How does an antibody hold a surface that mixes long, positively charged side chains with greasy ones and stretches of exposed backbone? Each calls for a different partner, and those partners must fit side by side. That is the problem posed by this site on a helix-turn-helix domain-containing protein from Hyphomicrobiales.

Target sequence: METIKEWRTAKGYSLDEAGALIGISGVQWHRYETGARKVSALKVMQMEALTGISCRDLRPDMFASLCKKDCAA

The binder is an antibody Fv with a heavy chain (HC) and a light chain (LC), each numbered sequentially and not by an antibody scheme.

Starting sequences: VH: EVQLVESGGGLVQPGGSLRLSCAASEFTLSSYVMSWVRQAPGKGLEWVSVIYNGGKTLYADSVKGRFTISRDNSKNTLYLQMNSLRAEDTGVYYCARGKSSALDYWGQGTLVTVSS VL: DIQMTQSPSSLSASVGDRVTITCQASQDIDESLNWYQQKPGKAPKLLIFDATSLQTGVPSRFSASGSGTDFTFTISSLQPEDIATYYCHQTFVLPLTFGQGTRLEIK

Predicted complex (target, then binder):
Amino acid sequence: METIKEWRTAKGYSLDEAGALIGISGVQWHRYETGARKVSALKVMQMEALTGISCRDLRPDMFASLCKKDCAA
Amino acid sequence: EVQLVESGGGLVQPGGSLRLSCAASEFTLSSYVMSWVRQAPGKGLEWVSVIYNGGKTLYADSVKGRFTISRDNSKNTLYLQMNSLRAEDTGVYYCARGKSSALDYWGQGTLVTVSS
Amino acid sequence: DIQMTQSPSSLSASVGDRVTITCQASQDIDESLNWYQQKPGKAPKLLIFDATSLQTGVPSRFSASGSGTDFTFTISSLQPEDIATYYCHQTFVLPLTFGQGTRLEIK
Repeated sequence: METIKEWRTAKGYSLDEAGALIGISGVQWHRYETGARKVSALKVMQMEALTGISCRDLRPDMFASLCKKDCAA
Repeated sequence: EVQLVESGGGLVQPGGSLRLSCAASEFTLSSYVMSWVRQAPGKGLEWVSVIYNGGKTLYADSVKGRFTISRDNSKNTLYLQMNSLRAEDTGVYYCARGKSSALDYWGQGTLVTVSS
Repeated sequence: DIQMTQSPSSLSASVGDRVTITCQASQDIDESLNWYQQKPGKAPKLLIFDATSLQTGVPSRFSASGSGTDFTFTISSLQPEDIATYYCHQTFVLPLTFGQGTRLEIK
């Protein structure tokens, strides 16, 4: 279930529509989907809040050792 | 246009406390990641703290346990409570808005001087 | 923590010169690198975000490139108003860290 692309397509959003939800371009959103760009430390919790995809899955290098509730509000 | 206005700086003795305020206009502060960044006189920039739009807060190790970032959404204002101040906390404190992967808008700063 | 090292620490150049500043990260930071201009007594101003993207309203003489650990910032033709200190800033991981700055002067 949990890729950024799967979330977007399940919602029926275009790349531009999805990017607009967090203030980025559709091109940047596409790069997150393909792994060409990783979500920055400034955006990671906004992306989790929007998509439900855990910050540990978005940025395992930063959060792999944390319990799940450290990524939630 | 977007504005961030810091206030609350001043002269304080070591061990003292100050509360900085950052009033935001032309945007809803709680919709963005907000950060404090400081600059010692004649020195570079140092990140201090961040508050995410969901409310989670994180701090630089140098201030952890002494500083608290918070916000009041009804006043559209960001705060930094600074306790147990040390001489090395002296500097200009900027509040900044996080958009995308960058701090895209900064206030003009407020000076904090910690001196005997 | 990721250390950001800028080179040079200061430089003097003439109006019209091409100016290049580099920034090296101690670890791979992907493209999460931003460039700021700070004039004396003023707050930093964002010029470049995501390693290469020009912020709205910033003149086209400013540009940047790089990814991973090595980043370059360029002013193609130096203007008198470009006197400032320039900082790189990584936002890939906390703590967010800045380079030590490069002071640019007109000769």

Every structure and every effect on binding described here is computed, not measured. Each variant is built on the running best and compared with it.

## HC Ser100Asn

HC Ser100, in CDR-H3, only grazes the target's Gly23, Ile24, Ser40, Leu42 and Lys43. What is the verdict on Ser100Asn?

Neutral, by prediction. Asn brushes Gly23 and Lys43, and its amide apparently finds no steady partner. The starting design remains the running best.

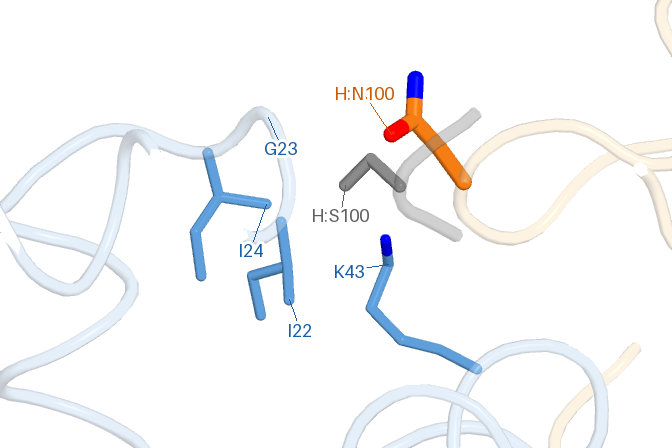
HC Ser100Asn near target Ile22, Gly23, Ile24 and Lys43, with the old side chain gray, the new one orange and the target's residues blue. Each close-up shows one of several predicted models, with close polar atoms joined by dashes; a bond that most other predictions lack is treated as absent in the text.

## HC Gly54Ile + Ser100Gly

HC Gly54, in CDR-H2, has no steady target contact, and HC Ser100 has only glancing ones. Does Gly54Ile + Ser100Gly bind more tightly or more loosely?

Neither; it is predicted to bind about as well and is set aside. Ile54 rests against the target's Met45, while Gly100 stays peripheral. However, HC Ser101 loses its hydrogen bond to target Arg37, and LC Leu94 leaves target Ala41. Gains and losses may cancel.

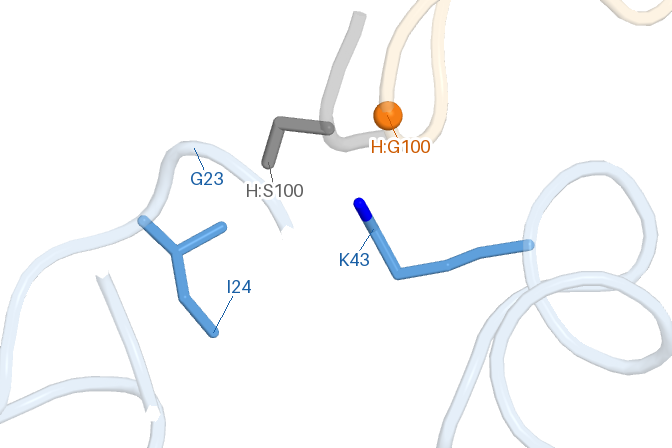
HC Ser100Gly with target Gly23, Ile24 and Lys43.

## HC Ser31Gly

HC Ser31, in CDR-H1, makes no lasting contact with the target. Could Ser31Gly cost the binder some of its grip?

No, the predicted grip stays about as before. Gly makes no contact either, so the hydroxyl seems dispensable. The swap is not kept.

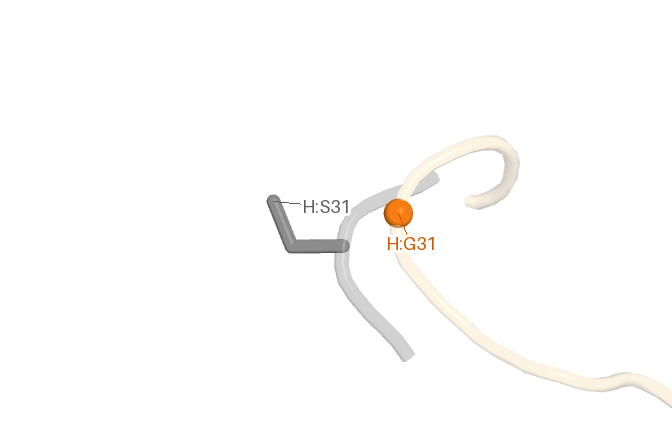
HC Ser31Gly, with no target residue close enough to be drawn.

## HC Val33Ala

HC Val33, in CDR-H1, lies against the target's Leu42. If we introduce Val33Ala, should we expect improvement?

No, expect a decline, and the swap is dropped. The modelled complex is too uncertain for its contacts to be read. Removing valine's methyl groups plausibly leaves a gap beside Leu42, exposing greasy surface.

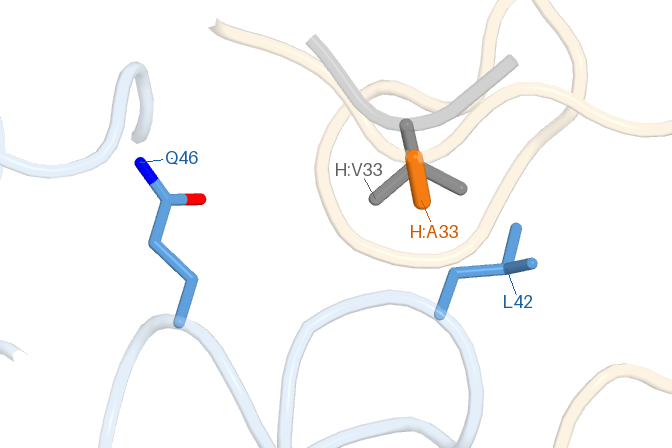
HC Val33Ala with target Leu42 and Gln46.

## HC Lys56Arg

HC Lys56, in CDR-H2, lies along the target's Met45 and Asp70. Is Lys56Arg enhancing, neutral or detrimental?

Neutral for predicted affinity. Arg keeps the positive charge but settles against target Leu66, apparently trading one resting place for an equivalent one. Lys stays.

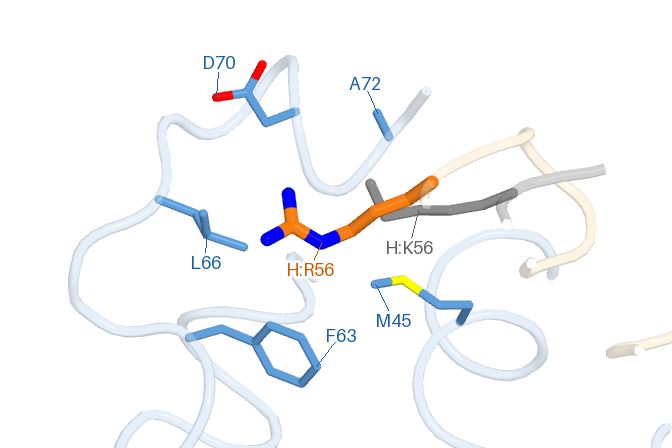
HC Lys56Arg with target Met45, Phe63, Leu66, Asp70 and Ala72.

## HC Ser101Arg + LC Leu96Pro

HC Ser101, in CDR-H3, hydrogen-bonds to the target's Arg37 and Ser40. LC Leu96, in CDR-L3, skims target Ala41 and Leu42. Could this pair of swaps weaken the interaction?

Yes, it is predicted to, and neither is kept. No reliable binding arrangement emerges. Arg101 would bring positive charge close to Arg37, and proline could distort CDR-L3, but their effects cannot be separated.

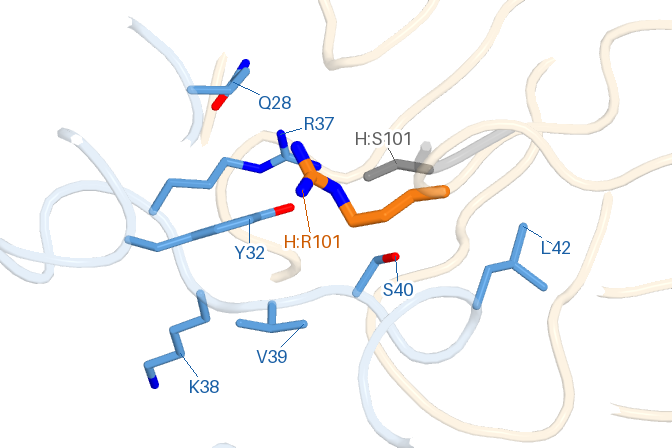
HC Ser101Arg, with the variant laid onto the earlier design's pose, beside target Gln28, Tyr32, Arg37, Lys38, Val39, Ser40 and Leu42.

## LC Asp30Ser

LC Asp30, in CDR-L1, hydrogen-bonds to the backbone of the target's Lys38. How should we judge Asp30Ser?

As neutral in the prediction, so it is not adopted. Ser preserves that bond, suggesting that it needs no negative charge. LC Glu31 gains a salt bridge to target Arg37 and LC Phe92 a backbone hydrogen bond with target Ala41, while HC Ser101 loses its bond to Arg37.

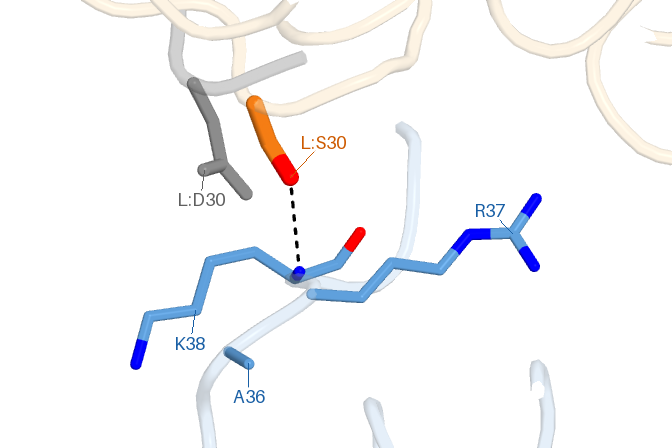
LC Asp30Ser with target Ala36, Arg37 and Lys38.

## HC Ser101Asp

HC Ser101 offers a neutral hydroxyl to the target's Arg37 and Ser40. Does Ser101Asp make binding tighter or looser?

Tighter, the prediction says, and this variant becomes the running best. Asp forms a salt bridge with Arg37 and hydrogen-bonds to target Tyr32 and Ser40. LC Phe92 also gains a backbone hydrogen bond with target Ala41. A short carboxylate probably suits this spot because it answers arginine's charge while accepting bonds from nearby hydroxyls.

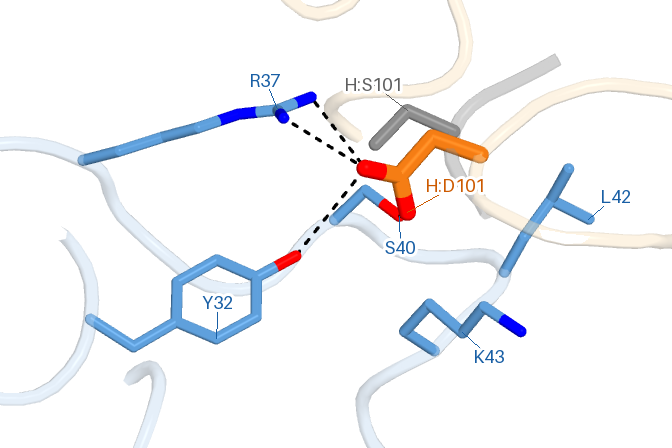
HC Ser101Asp with target Tyr32, Arg37, Ser40, Leu42 and Lys43.

## HC Ala102Leu

HC Ala102, in CDR-H3, just reaches the target's Leu42. Could Ala102Leu loosen the binder's grip?

Yes, the predicted grip loosens greatly, and Ala stays. The variant has no dependable modelled placement, so the cause is uncertain. Leucine may be too large for the space around Leu42: light contact need not mean spare room.

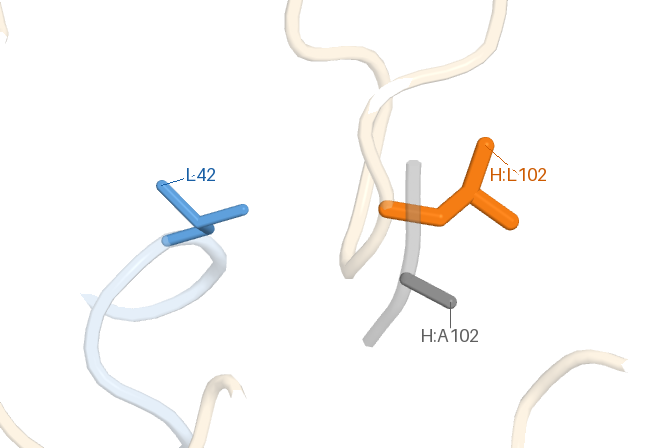
HC Ala102Leu with target Leu42.

## HC Lys56His + LC Asp30Gln

HC Lys56 touches the target's Met45 and Asp70 and now bonds to the Asp70 backbone. LC Asp30 leans on target Arg37 and bonds to the Lys38 backbone. Should we expect improvement from Lys56His + Asp30Gln?

Yes, improvement is expected, and both swaps enter the running best. His56 lies against target Met45, Asp70 and Ala73, bonding to the Ala73 backbone. Gln30 keeps the old contacts and adds a hydrogen bond to the backbone of target Ala36, although LC Leu96 loses its contact with target Leu42. Glutamine's longer reach and ability to donate hydrogen bonds may help, but neither swap can be credited alone.

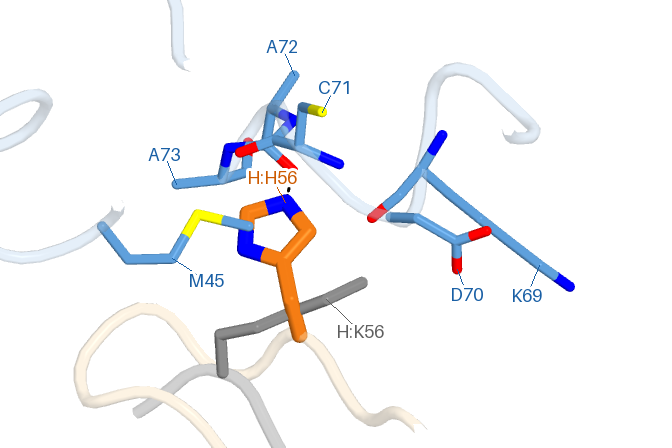
HC Lys56His with target Met45, Lys69, Asp70, Cys71, Ala72 and Ala73.

## LC Ser32Tyr

LC Ser32, in CDR-L1, hydrogen-bonds to the target's Arg37. How would you classify Ser32Tyr: enhancing, neutral or detrimental?

Enhancing, as computed, so it is carried forward. Tyr still bonds to Arg37, lies across target Arg37, Lys38 and Ser40, and bonds to the Lys38 backbone. The likely advantage is a broad ring that covers this loop while retaining a hydroxyl. Elsewhere, LC Asp50 loses its salt bridge to Arg37, and HC Ser100 exchanges a bond to the target's Gly23 backbone for one to Lys43.

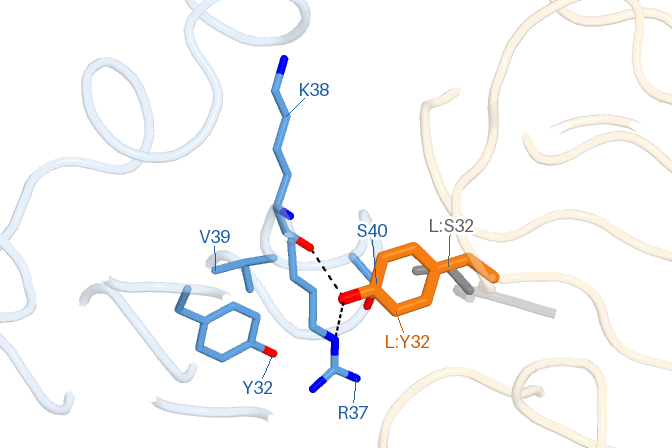
LC Ser32Tyr with target Tyr32, Arg37, Lys38, Val39 and Ser40.

## HC Asn53Gln

HC Asn53, in CDR-H2, touches the target's Gln46 in the starting design but has no steady contact in the running best. Could Asn53Gln weaken the interaction?

Unlikely; predicted binding stays similar, and Asn is retained. The longer amide only brushes Gln46. HC Ser100 loses its bond to target Lys43, which suggests that bond matters little.

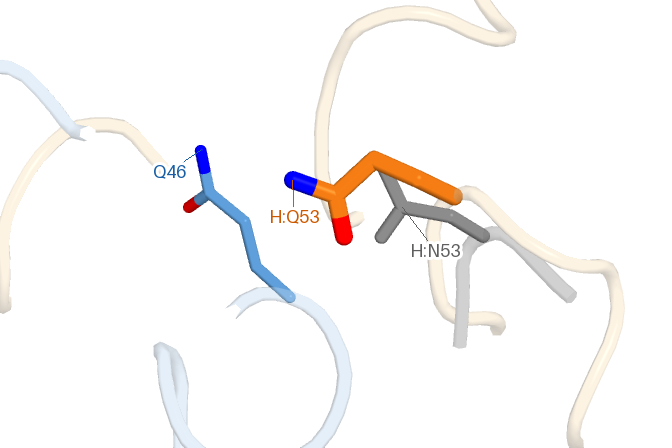
HC Asn53Gln with target Gln46.

## HC Leu58Ile + LC Val93Ser

HC Leu58, in CDR-H2, rests against the target's Phe63, and LC Val93, in CDR-L3, against its Met62. What is the verdict on Leu58Ile + Val93Ser?

Beneficial, by prediction, and the pair joins the running best. Ile58 only grazes target Phe63 and Asp70, while Ser93 hydrogen-bonds to target Arg59. HC Ser100 loses its bond to Lys43, and HC Asp101 fits less closely against Ser40. The new bond to Arg59 may outweigh the lost packing, though neither swap is tested alone.

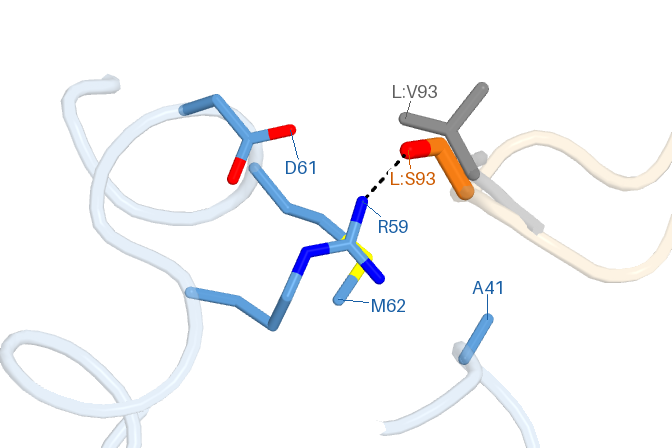
LC Val93Ser with target Ala41, Arg59, Asp61 and Met62.

## LC Tyr32Trp + Leu94Arg

LC Tyr32 covers the target's Arg37, Lys38 and Ser40, bonding to Arg37 and the Lys38 backbone. LC Leu94, in CDR-L3, nestles against target Ala41 and Met62. Is binding tighter or looser with Tyr32Trp + Leu94Arg?

Far looser in the prediction, so both are discarded. Trp keeps the Lys38 backbone bond and contact with Arg37 and Ser40, but loses the hydrogen bond to Arg37. Arg94 leaves Ala41, touching Met62 and bonding to its backbone. HC Asp101 loses its Arg37 salt bridge and LC Ser93 its Arg59 bond. New packing, of HC Tyr52 against target Val44 and HC Asp101 against Ser40, apparently cannot compensate. Either swap, or both, could be disrupting the polar network.

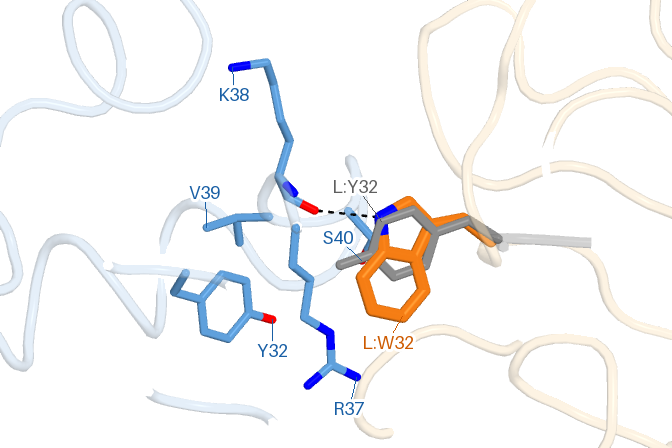
LC Tyr32Trp with target Tyr32, Arg37, Lys38, Val39 and Ser40.

## HC Ser100Gly

HC Ser100 now lightly touches the target's Leu42 and Lys43. Could Ser100Gly alone cost some grip?

No, the computed grip is about the same, and Ser stays. Gly has the same faint contacts. As with Asn earlier, the side chain here seems to matter little.

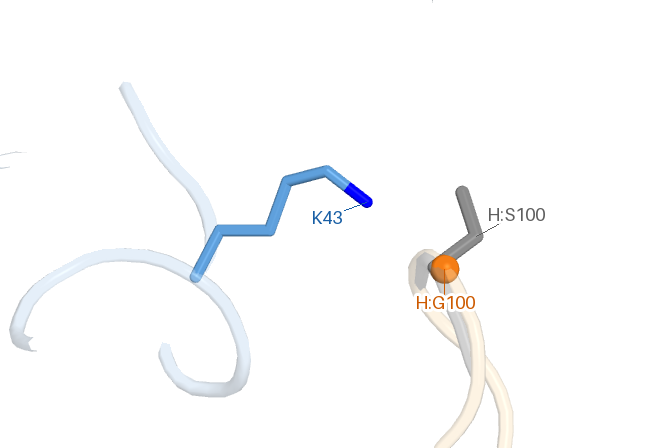
HC Ser100Gly with target Lys43.

## What this target wants

The best design overall carries HC Lys56His + Leu58Ile + Ser101Asp and LC Asp30Gln + Ser32Tyr + Val93Ser. It is predicted to bind far better than the starting design, with a confidently modelled interface.

Final sequences: VH: EVQLVESGGGLVQPGGSLRLSCAASEFTLSSYVMSWVRQAPGKGLEWVSVIYNGGHTIYADSVKGRFTISRDNSKNTLYLQMNSLRAEDTGVYYCARGKSDALDYWGQGTLVTVSS VL: DIQMTQSPSSLSASVGDRVTITCQASQDIQEYLNWYQQKPGKAPKLLIFDATSLQTGVPSRFSASGSGTDFTFTISSLQPEDIATYYCHQTFSLPLTFGQGTRLEIK

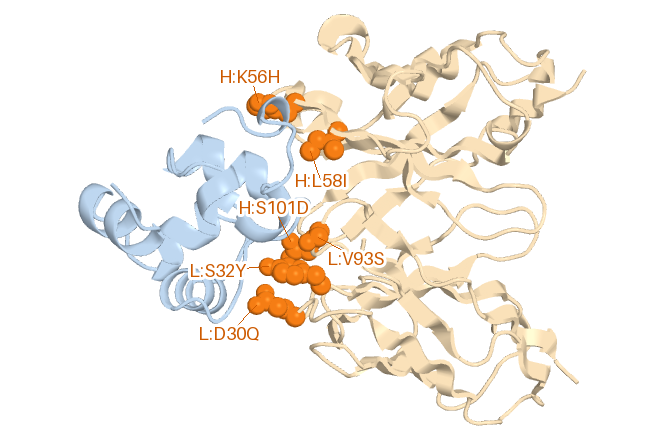
The whole final complex, with the target pale blue, the binder pale orange and the side chains that differ from the start as orange spheres.

The predictions favor surrounding the target's Arg37 with acidic and hydrogen-bonding partners. The clearest gains come from a short acid at HC 101 and a hydroxyl-bearing ring at LC 32, while LC Glu31 forms salt bridges with both Arg31 and Arg37. Neutral polar side chains serve nearby: LC Gln30 reaches the target's Ala36 and Lys38 backbone, and LC Ser93 meets Arg59, though each arrives with a companion swap.

The greasy part of the site appears to want a close hydrophobic fit. HC Val33, HC Tyr52 and LC Thr91 enclose target Leu42, with Tyr52 also covering Met45. LC Leu94 lies against Ala41 and Met62, and LC Phe92 against Lys38 and Arg59. Tyr52, Thr91 and Phe92 also hydrogen-bond to the Ala41 backbone.

The swaps tried at HC 31, 53 and 100 make little predicted difference. The predictions argue against shrinking HC Val33 or enlarging HC Ala102 and, less certainly because these swaps come in pairs, against Arg at HC 101 or LC 94, Pro at LC 96 and Trp at LC 32.